# Designing a minibinder against a bacterial DUF47 domain-containing protein

Target sequence: MEEKSTEKISQVISSTAQKIGETLSQLAQKIGKETGKLARIASLKAEIFKLQNDKKSKLEELGEKLLKLYKENALAVVNMESFKDTIDSILSLEKEIEAKNVEIKKIQEEEKMTDEEISQIPMG

Starting binder sequence: SSLAEIFIEAVEAVIRRLRRRLKSASGEEQAEIAEDIALLRRLLRLFRRLRDGGEDEEEIIIE

Predicted complex (target, then binder):
């Protein structure tokens, strides 16, 4: 009887410890998931910032080509091939930026965040 | 973006960069930058008219 009472107490302690562990794991996962989404938005903002700077550099490159040709009175004799690589890079960067903005918007809707809350997330 | 809009953005990007350089420029460099900005503004007007007129973007470049 005393041995059976000790066994029951040990089983209750073990079962309680398992339930606490499971509860803590579920809480940690939920907290980690929410933190992960904020971290993803911060990362996407950093990626967008880099892509926007890359796009700015390509736009400046294109504009310098246009200015040079205009100064040389040669703009009318060039065709699209002389601009193709730079224009393709700009279009590709625009597509990447839009895809990342769409992902931010999707997370915002899933988490029911306001535009203000999104704007407050630092790049990271 | 249309081709005309891309060219507008490209011209605007160079104007912004040149305006920043103008703030720290002196003498002859100021005059050169101002002339480049004036030329770029002529291009900007051209591309804005082409955007608003609805002409084929390929015809703008091919002559």
């Amino acid at each position: 009887m005393e041995e059976k009472s000790t066994e029951k107490i040990s089983q209750v302690i073990s079962s309680t410890a398992q339930k606490i562990g499971e509860t803590l794991s579920q809480l940690a996962q939920k907290i980690g998931k929410e933190t992960g989404k904020l971290a993803r938005i911060a990362s996407l903002k950093a990626e967008i910032f880099k892509l926007q700077n890359d796009k700015k550099s390509k736009l400046e490159e294109l504009g310098e080509k246009l200015l040079k040709l205009y100064k040389e009175n040669a703009l009318a004799v060039v065709n699209m091939e002389s601009f193709k690589d730079t224009i393709d890079s700009i279009l590709s960067l625009e597509k990447e930026i839009e895809a990342k903005n769409v992902e931010i918007k999707k997370i915002q809707e899933e988490e029911k965040m306001t535009d203000e809350e999104i704007s407050q997330i630092p790049m990271g | 973006s249309s081709l005309a809009e891309i060219f507008i953005e490209a011209v605007e990007a160079v104007i912004r960069r040149l305006r920043r350089r103008l703030k720290s420029a002196s003498g002859e460099e100021q005059a050169e930058i101002a002339e480049d900005i004036a030329l770029l503004r002529r291009l900007l007007r051209l591309f804005r008219r082409l955007r608003d007129g609805g002409e084929d973007e390929e015809e703008i470049i091919i002559e």

All structures and binding effects described here are computed predictions rather than measurements.

## The first helix and the target's charged residues

Can the Arg17Tyr variant out-bind the starting design? No, it is predicted to fall far short. Arg17, on the binder's first helix, forms salt bridges with target Glu60 and Glu64. Tyrosine has no positive charge to offer them, a plausible reason for the loss, although the variant yields no reliable complex to inspect.

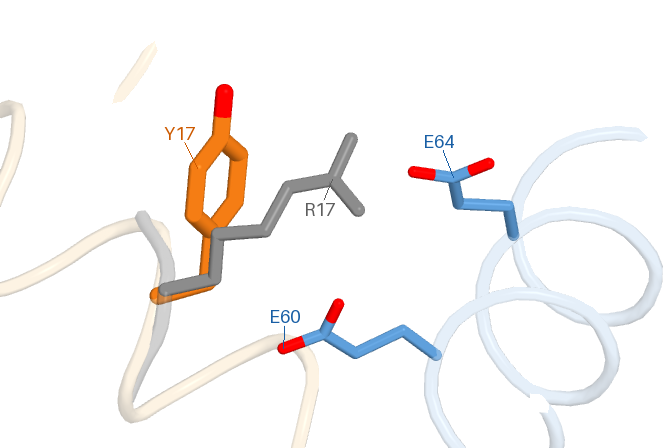
Arg17Tyr beside target Glu60 and Glu64, with the old side chain gray, the new one orange and target residues blue. Each close-up shows one of several predicted models, with close polar atoms joined by dashes; only those that persist from model to model count as bonds in the text.

Does binding go up, go down or stay flat after Arg17Gln + Leu39Phe? Predicted binding goes sharply down. Glutamine removes the charge at position 17, while phenylalanine enlarges a second-helix side chain that rested against target Leu67, Tyr70 and Lys71. The variant cannot be placed reliably on the target, and the two effects cannot be separated.

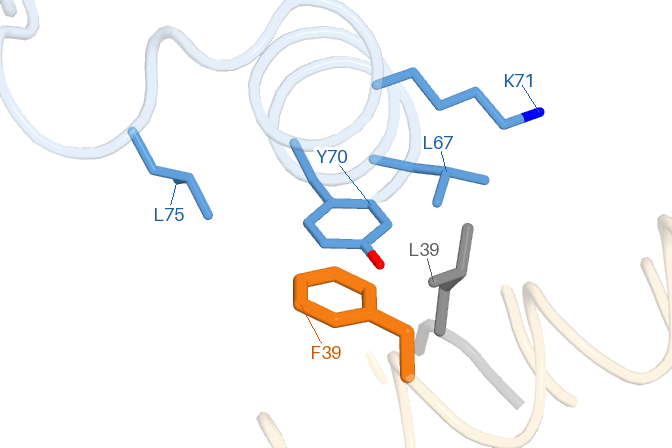
Leu39Phe with target Leu67, Tyr70, Lys71 and Leu75.

Would you call Glu9Lys + Arg20Tyr a gain or a loss? It is a predicted gain, and becomes the parent sequence for the next step. On the first helix, Glu9 lay near target Glu94 and Arg20 near target Lys56, both pairings of like charges. Lys9 keeps the contact with target Leu59 and forms a salt bridge with target Glu94, while Tyr20 makes no lasting contact. Relief of repulsion at either site could contribute.

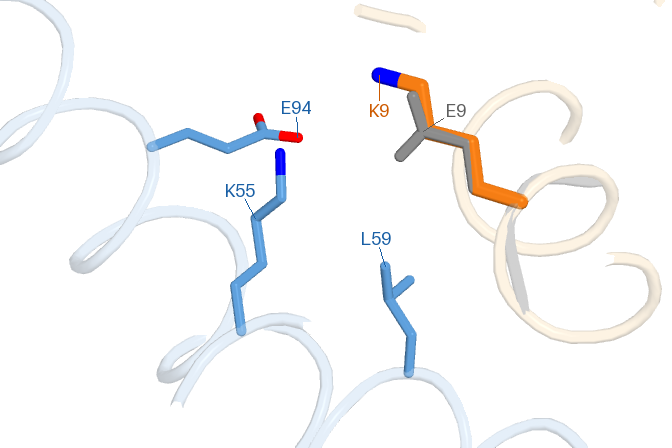
Glu9Lys with target Lys55, Leu59 and Glu94.

If you were choosing a variant to order, would you expect Arg17Phe to bind better or worse than the parent sequence? Much worse, according to the prediction. No dependable bound arrangement emerges. Phenylalanine cannot replace the salt bridges to target Glu60 and Glu64, and the previous step's gain apparently does not make them dispensable.

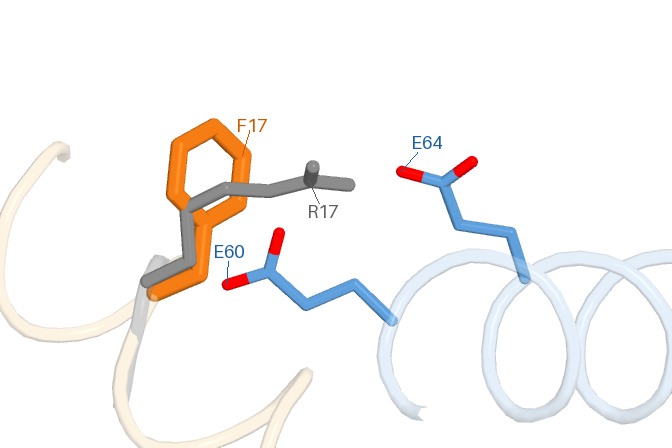
Arg17Phe with target Glu60 and Glu64.

Is Ser1Phe + Arg17Asn a neutral change? No, it is predicted to be detrimental. Ser1, at the binder's tip, only grazes target Glu94 in this parent sequence, and Phe1 finds no steady partner. The short, neutral Asn17 just brushes target Glu60 and makes neither salt bridge. That fits the earlier losses at position 17, though Phe1 may share the blame.

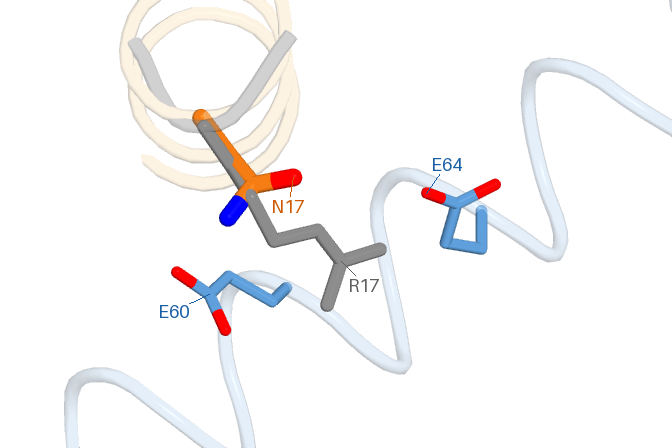
Arg17Asn with target Glu60 and Glu64.

What is the net effect of Leu18Tyr? A net gain in computed binding, and the substitution is carried forward. Leu18, on the first helix, had no persistent contact with the target. Tyr18 lies against target Glu64 and hydrogen-bonds to it. Its longer reach and hydroxyl group probably let an idle position engage the same acidic patch as Arg17.

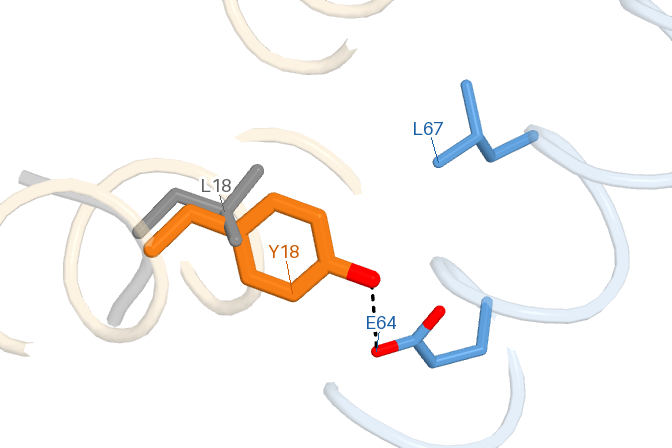
Leu18Tyr with target Glu64 and Leu67.

Can Lys9Arg + Arg17Tyr out-bind this new parent sequence? No, its predicted binding falls short. Arg9 behaves like the lysine, touching target Leu59 and pairing with target Glu94 while sitting near the positive target Lys55. Tyr17 hardly reaches target Glu60 and loses both salt bridges, making it the likelier cause.

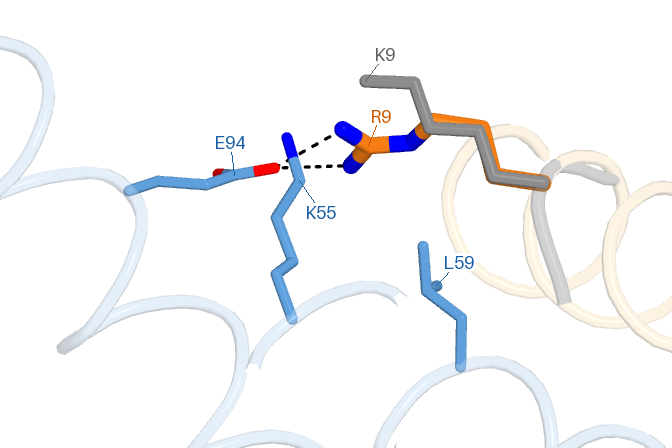
Lys9Arg with target Lys55, Leu59 and Glu94.

## The middle of the two helices

Up, down or flat: where does binding go after Ala13Phe + Leu43Asn? Far down, in the prediction. Ala13 on the first helix fits against target Leu59 and Glu60, and Leu43 on the second against target Leu66 and Tyr70. Crowding at one site and lost hydrophobic contact at the other are both plausible, but there is no trustworthy model of the complex to check them against.

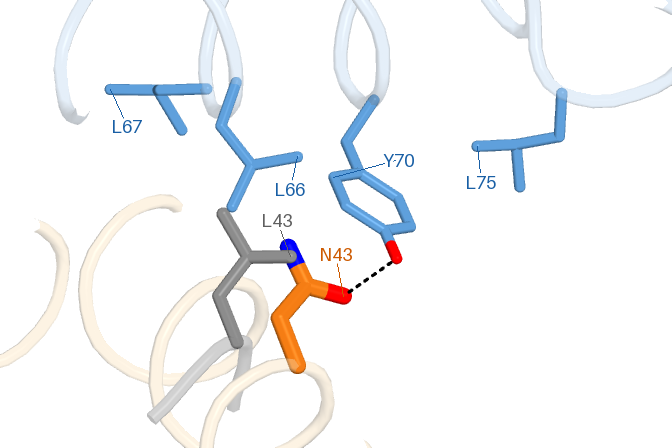
Leu43Asn with target Leu66, Leu67, Tyr70 and Leu75.

Is Leu43Gln, in your view, a gain or a loss? Seemingly a loss, as modelled. Gln43 still touches target Tyr70, but trades leucine's packing against target Leu66 for a hydrogen bond to that residue's backbone. A polar group gives up bonds to water when it enters an interface, so the new bond may not repay the lost nonpolar contact.

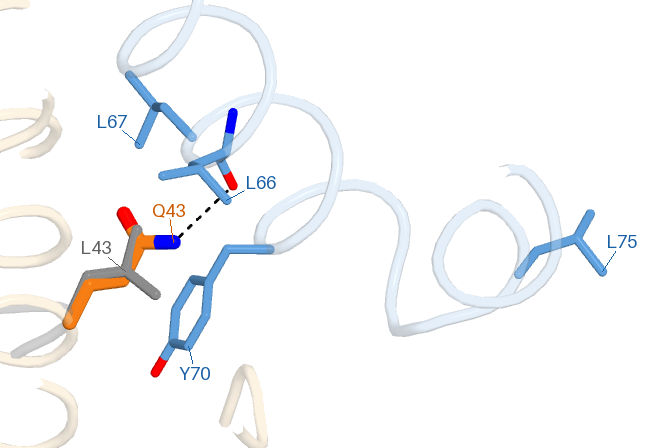
Leu43Gln with target Leu66, Leu67, Tyr70 and Leu75.

Would Arg17His + Tyr18Ala bind better or worse than the parent sequence? Worse, with a large predicted drop. His17 makes only glancing contact with target Glu60, and Ala18 no longer reaches target Glu64, so the salt bridges and the hydrogen bond disappear together. Binder Leu43 also loses touch with target Leu66, suggesting that the disturbance spreads to the second helix.

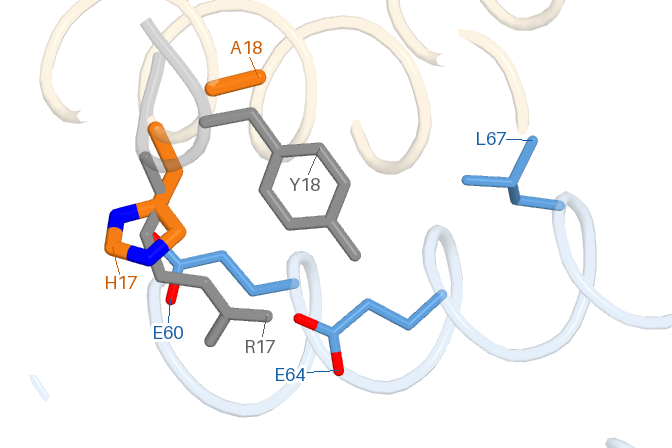
Arg17His + Tyr18Ala with target Glu60, Glu64 and Leu67.

Is Ala13Asp + Ile62His neutral as far as binding goes? No, it is computed to be highly detrimental. Asp13 replaces alanine's packing with a negative charge beside target Glu60, and binder Arg17 loses its salt bridge to target Glu64. In the binder's tail, His62 gives up isoleucine's faint contacts with the target loop from Ala76 to Asn79. Repulsion is a reasonable explanation, though this step does not isolate it.

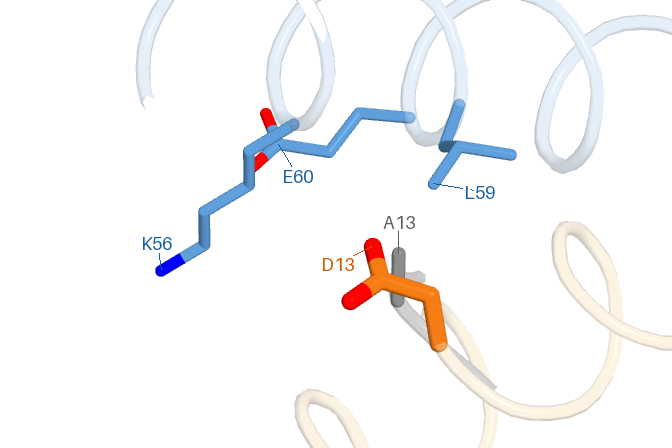
Ala13Asp with target Lys56, Leu59 and Glu60.

What does Ala13Lys + Tyr18Glu do to binding overall? It brings a large predicted net loss. Lys13 touches target Leu59 but forms no salt bridge with target Glu60. Glu18 loses tyrosine's hold on target Glu64, whose charge it shares. Binder Val14 and Arg17 also lose packing against the acidic patch. A complementary charge probably helps only where the geometry lets it pair.

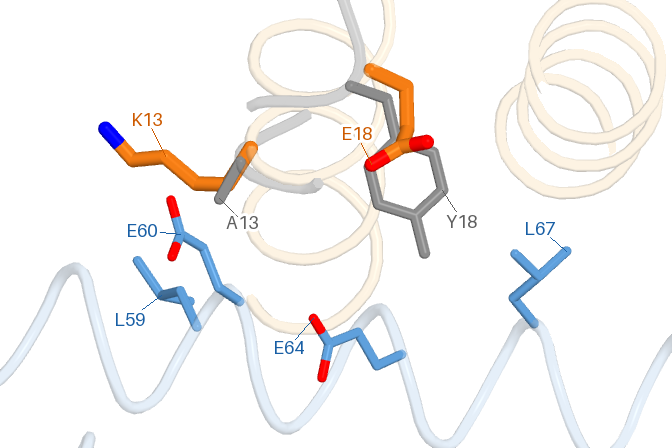
Ala13Lys + Tyr18Glu with target Leu59, Glu60, Glu64 and Leu67.

Can Ala10Gly + Ala13Leu beat the parent sequence? No, it is expected to bind less well. Ala10, on the first helix, nestled against target Leu59 and Leu62, whereas glycine only skims the surface and generally makes helices less stable. Leu13 adds contact with target Lys56, and binder Leu3 and Ile60 gain contacts too. However, binder Lys9 loses its salt bridge and Arg17 its packing against target Glu60, so the new contacts may reflect a shifted, poorer fit.

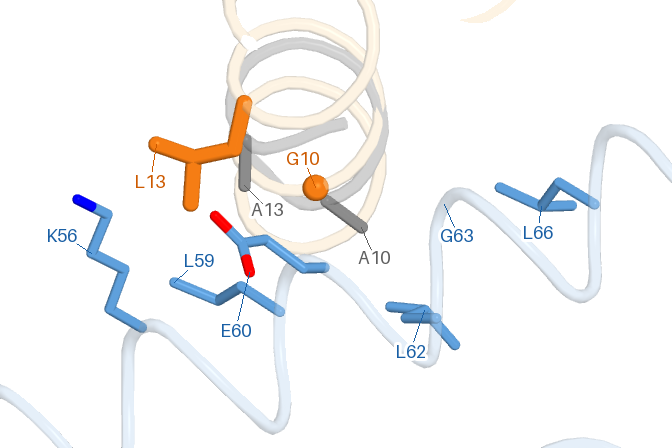
Ala10Gly + Ala13Leu with target Lys56, Leu59, Glu60, Leu62, Gly63 and Leu66.

Does binding rise, fall or hold level after Leu43Trp? It falls steeply in the prediction. Tryptophan still meets target Leu66 and Tyr70, but binder Leu39 loses its packing against target Lys71, as does binder Arg42 against target Tyr70. The large ring may prop the second helix away. Together with the glutamine result, this suggests that both size and nonpolar character matter here.

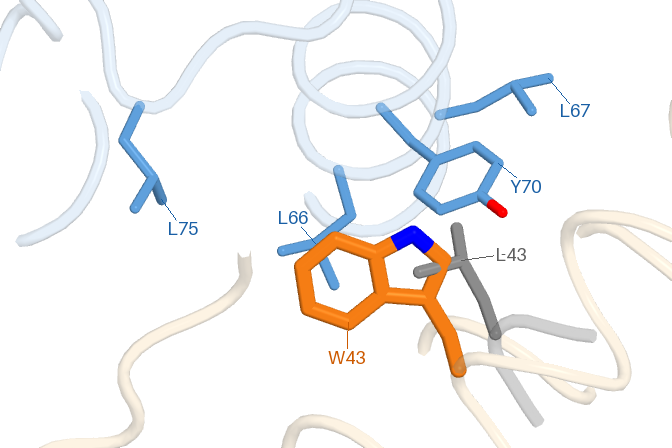
Leu43Trp with target Leu66, Leu67, Tyr70 and Leu75.

Would you judge Leu40Phe a gain or a loss? It appears to be a heavy loss in computed binding. Either side chain at this second-helix position touches target Leu67. With phenylalanine, binder Val14, Arg42 and Leu43 lose packing against target Glu64, Tyr70 and Leu66 respectively, although binder Ile62 gains contact with target Tyr70. Extra bulk again seems to unseat the neighbours.

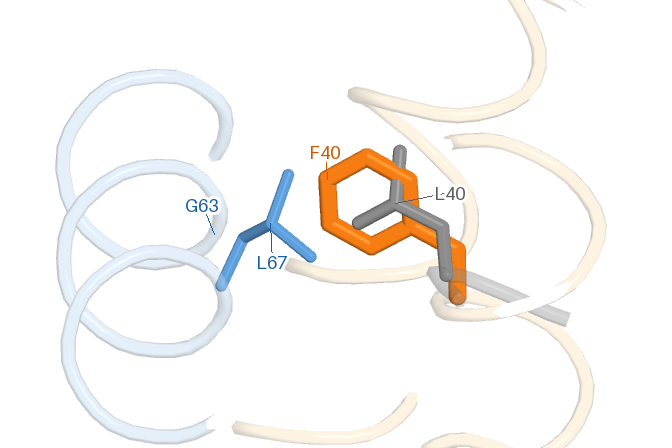
Leu40Phe with target Gly63 and Leu67.

## The first helix and the binder's two ends

Suppose you could order Phe7His + Lys9Met: would it bind better or worse? Better, by prediction, and both substitutions enter the parent sequence. His7, on the first helix, keeps contact with target Leu66 and exchanges target Leu62 for target Met80. Met9 stays against target Leu59, giving up the salt bridge to target Glu94 but also the like-charge pairing with target Lys55. Binder Ser1 now hydrogen-bonds to target Glu94 through both backbone and side chain, and binder Leu3 reaches target Ile87. The helix may be better seated, but neither substitution can be credited alone.

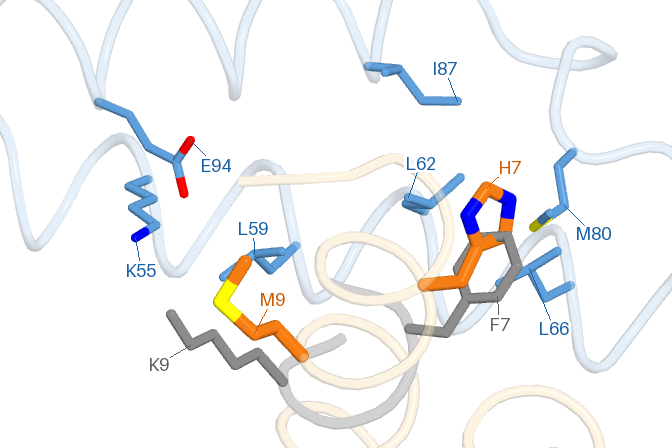
Phe7His + Lys9Met with target Lys55, Leu59, Leu62, Leu66, Met80, Ile87 and Glu94.

Is Ile6Leu + Glu57Asp a neutral change? No, it is predicted to be very damaging. Ile6, on the first helix, fits against target Ile87, Ile90 and Leu91. Leucine keeps only the last of these, and binder Ser1 loses its hydrogen bonds to target Glu94. Position 57 in the binder's tail has no stable contact either way, which points to side-chain branching at position 6 as the likelier cause.

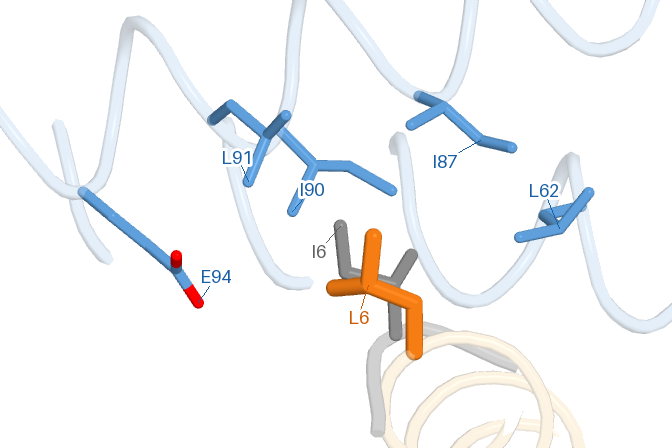
Ile6Leu with target Leu62, Ile87, Ile90, Leu91 and Glu94.

What is the net effect of Val14Thr + Ile62Leu? Essentially none on predicted binding, so the parent sequence stays. On the first helix, Thr14 retains valine's contact with target Gly63 but not with target Glu60 or Glu64, and binder Ala13 loses its packing. In the tail, binder Leu62 settles against target Tyr70 and Val78, where isoleucine only brushed the target loop. These changes may offset each other.

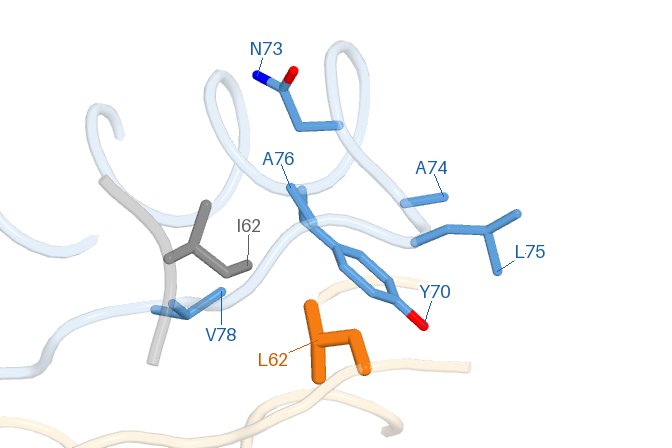
Ile62Leu near target Tyr70, Ala76 and Val78, with the old binder overlaid on the new pose.

## The whole interface

The best design carries Phe7His + Glu9Met + Leu18Tyr + Arg20Tyr relative to the start. It is predicted to bind far better, and its interface is modelled with confidence.

Final binder sequence: SSLAEIHIMAVEAVIRRYRYRLKSASGEEQAEIAEDIALLRRLLRLFRRLRDGGEDEEEIIIE

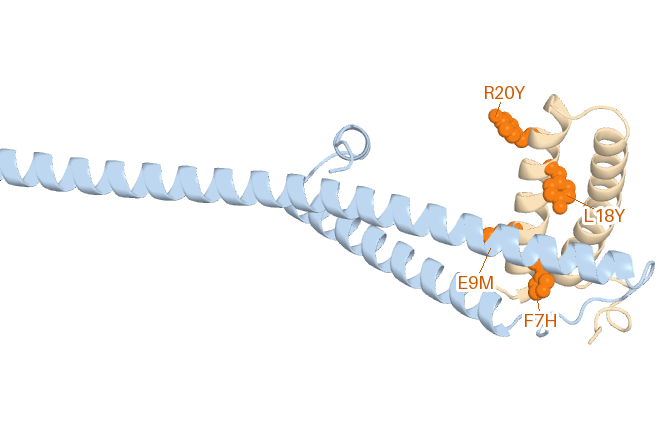
The final complex, with the target pale blue, the binder pale orange and side chains that differ from the start as orange spheres.

At the target's acidic Glu60 and Glu64, the predictions favor a binder with arginine at position 17 for salt bridges and tyrosine at 18 for a hydrogen bond and packing. Nearby, they favor small alanines at binder positions 10 and 13, though these were only changed alongside other residues. Binder position 9 lies near opposite target charges, and uncharged methionine suits it when accompanied by His7.

The favored hydrophobic contacts depend on shape. Binder Ile6 fits target Ile87, Ile90 and Leu91, next to the hydrogen bonds from binder Ser1 to target Glu94. Binder Leu39, Leu40 and Leu43 cover the patch around target Leu66, Leu67 and Tyr70.

The predictions argue against replacing the binder's Arg17, placing acidic side chains beside the target's glutamates, making binder position 43 polar, or putting bulky aromatic rings at binder positions 40 and 43. They favor side chains that add a contact while leaving their neighbours' contacts in place.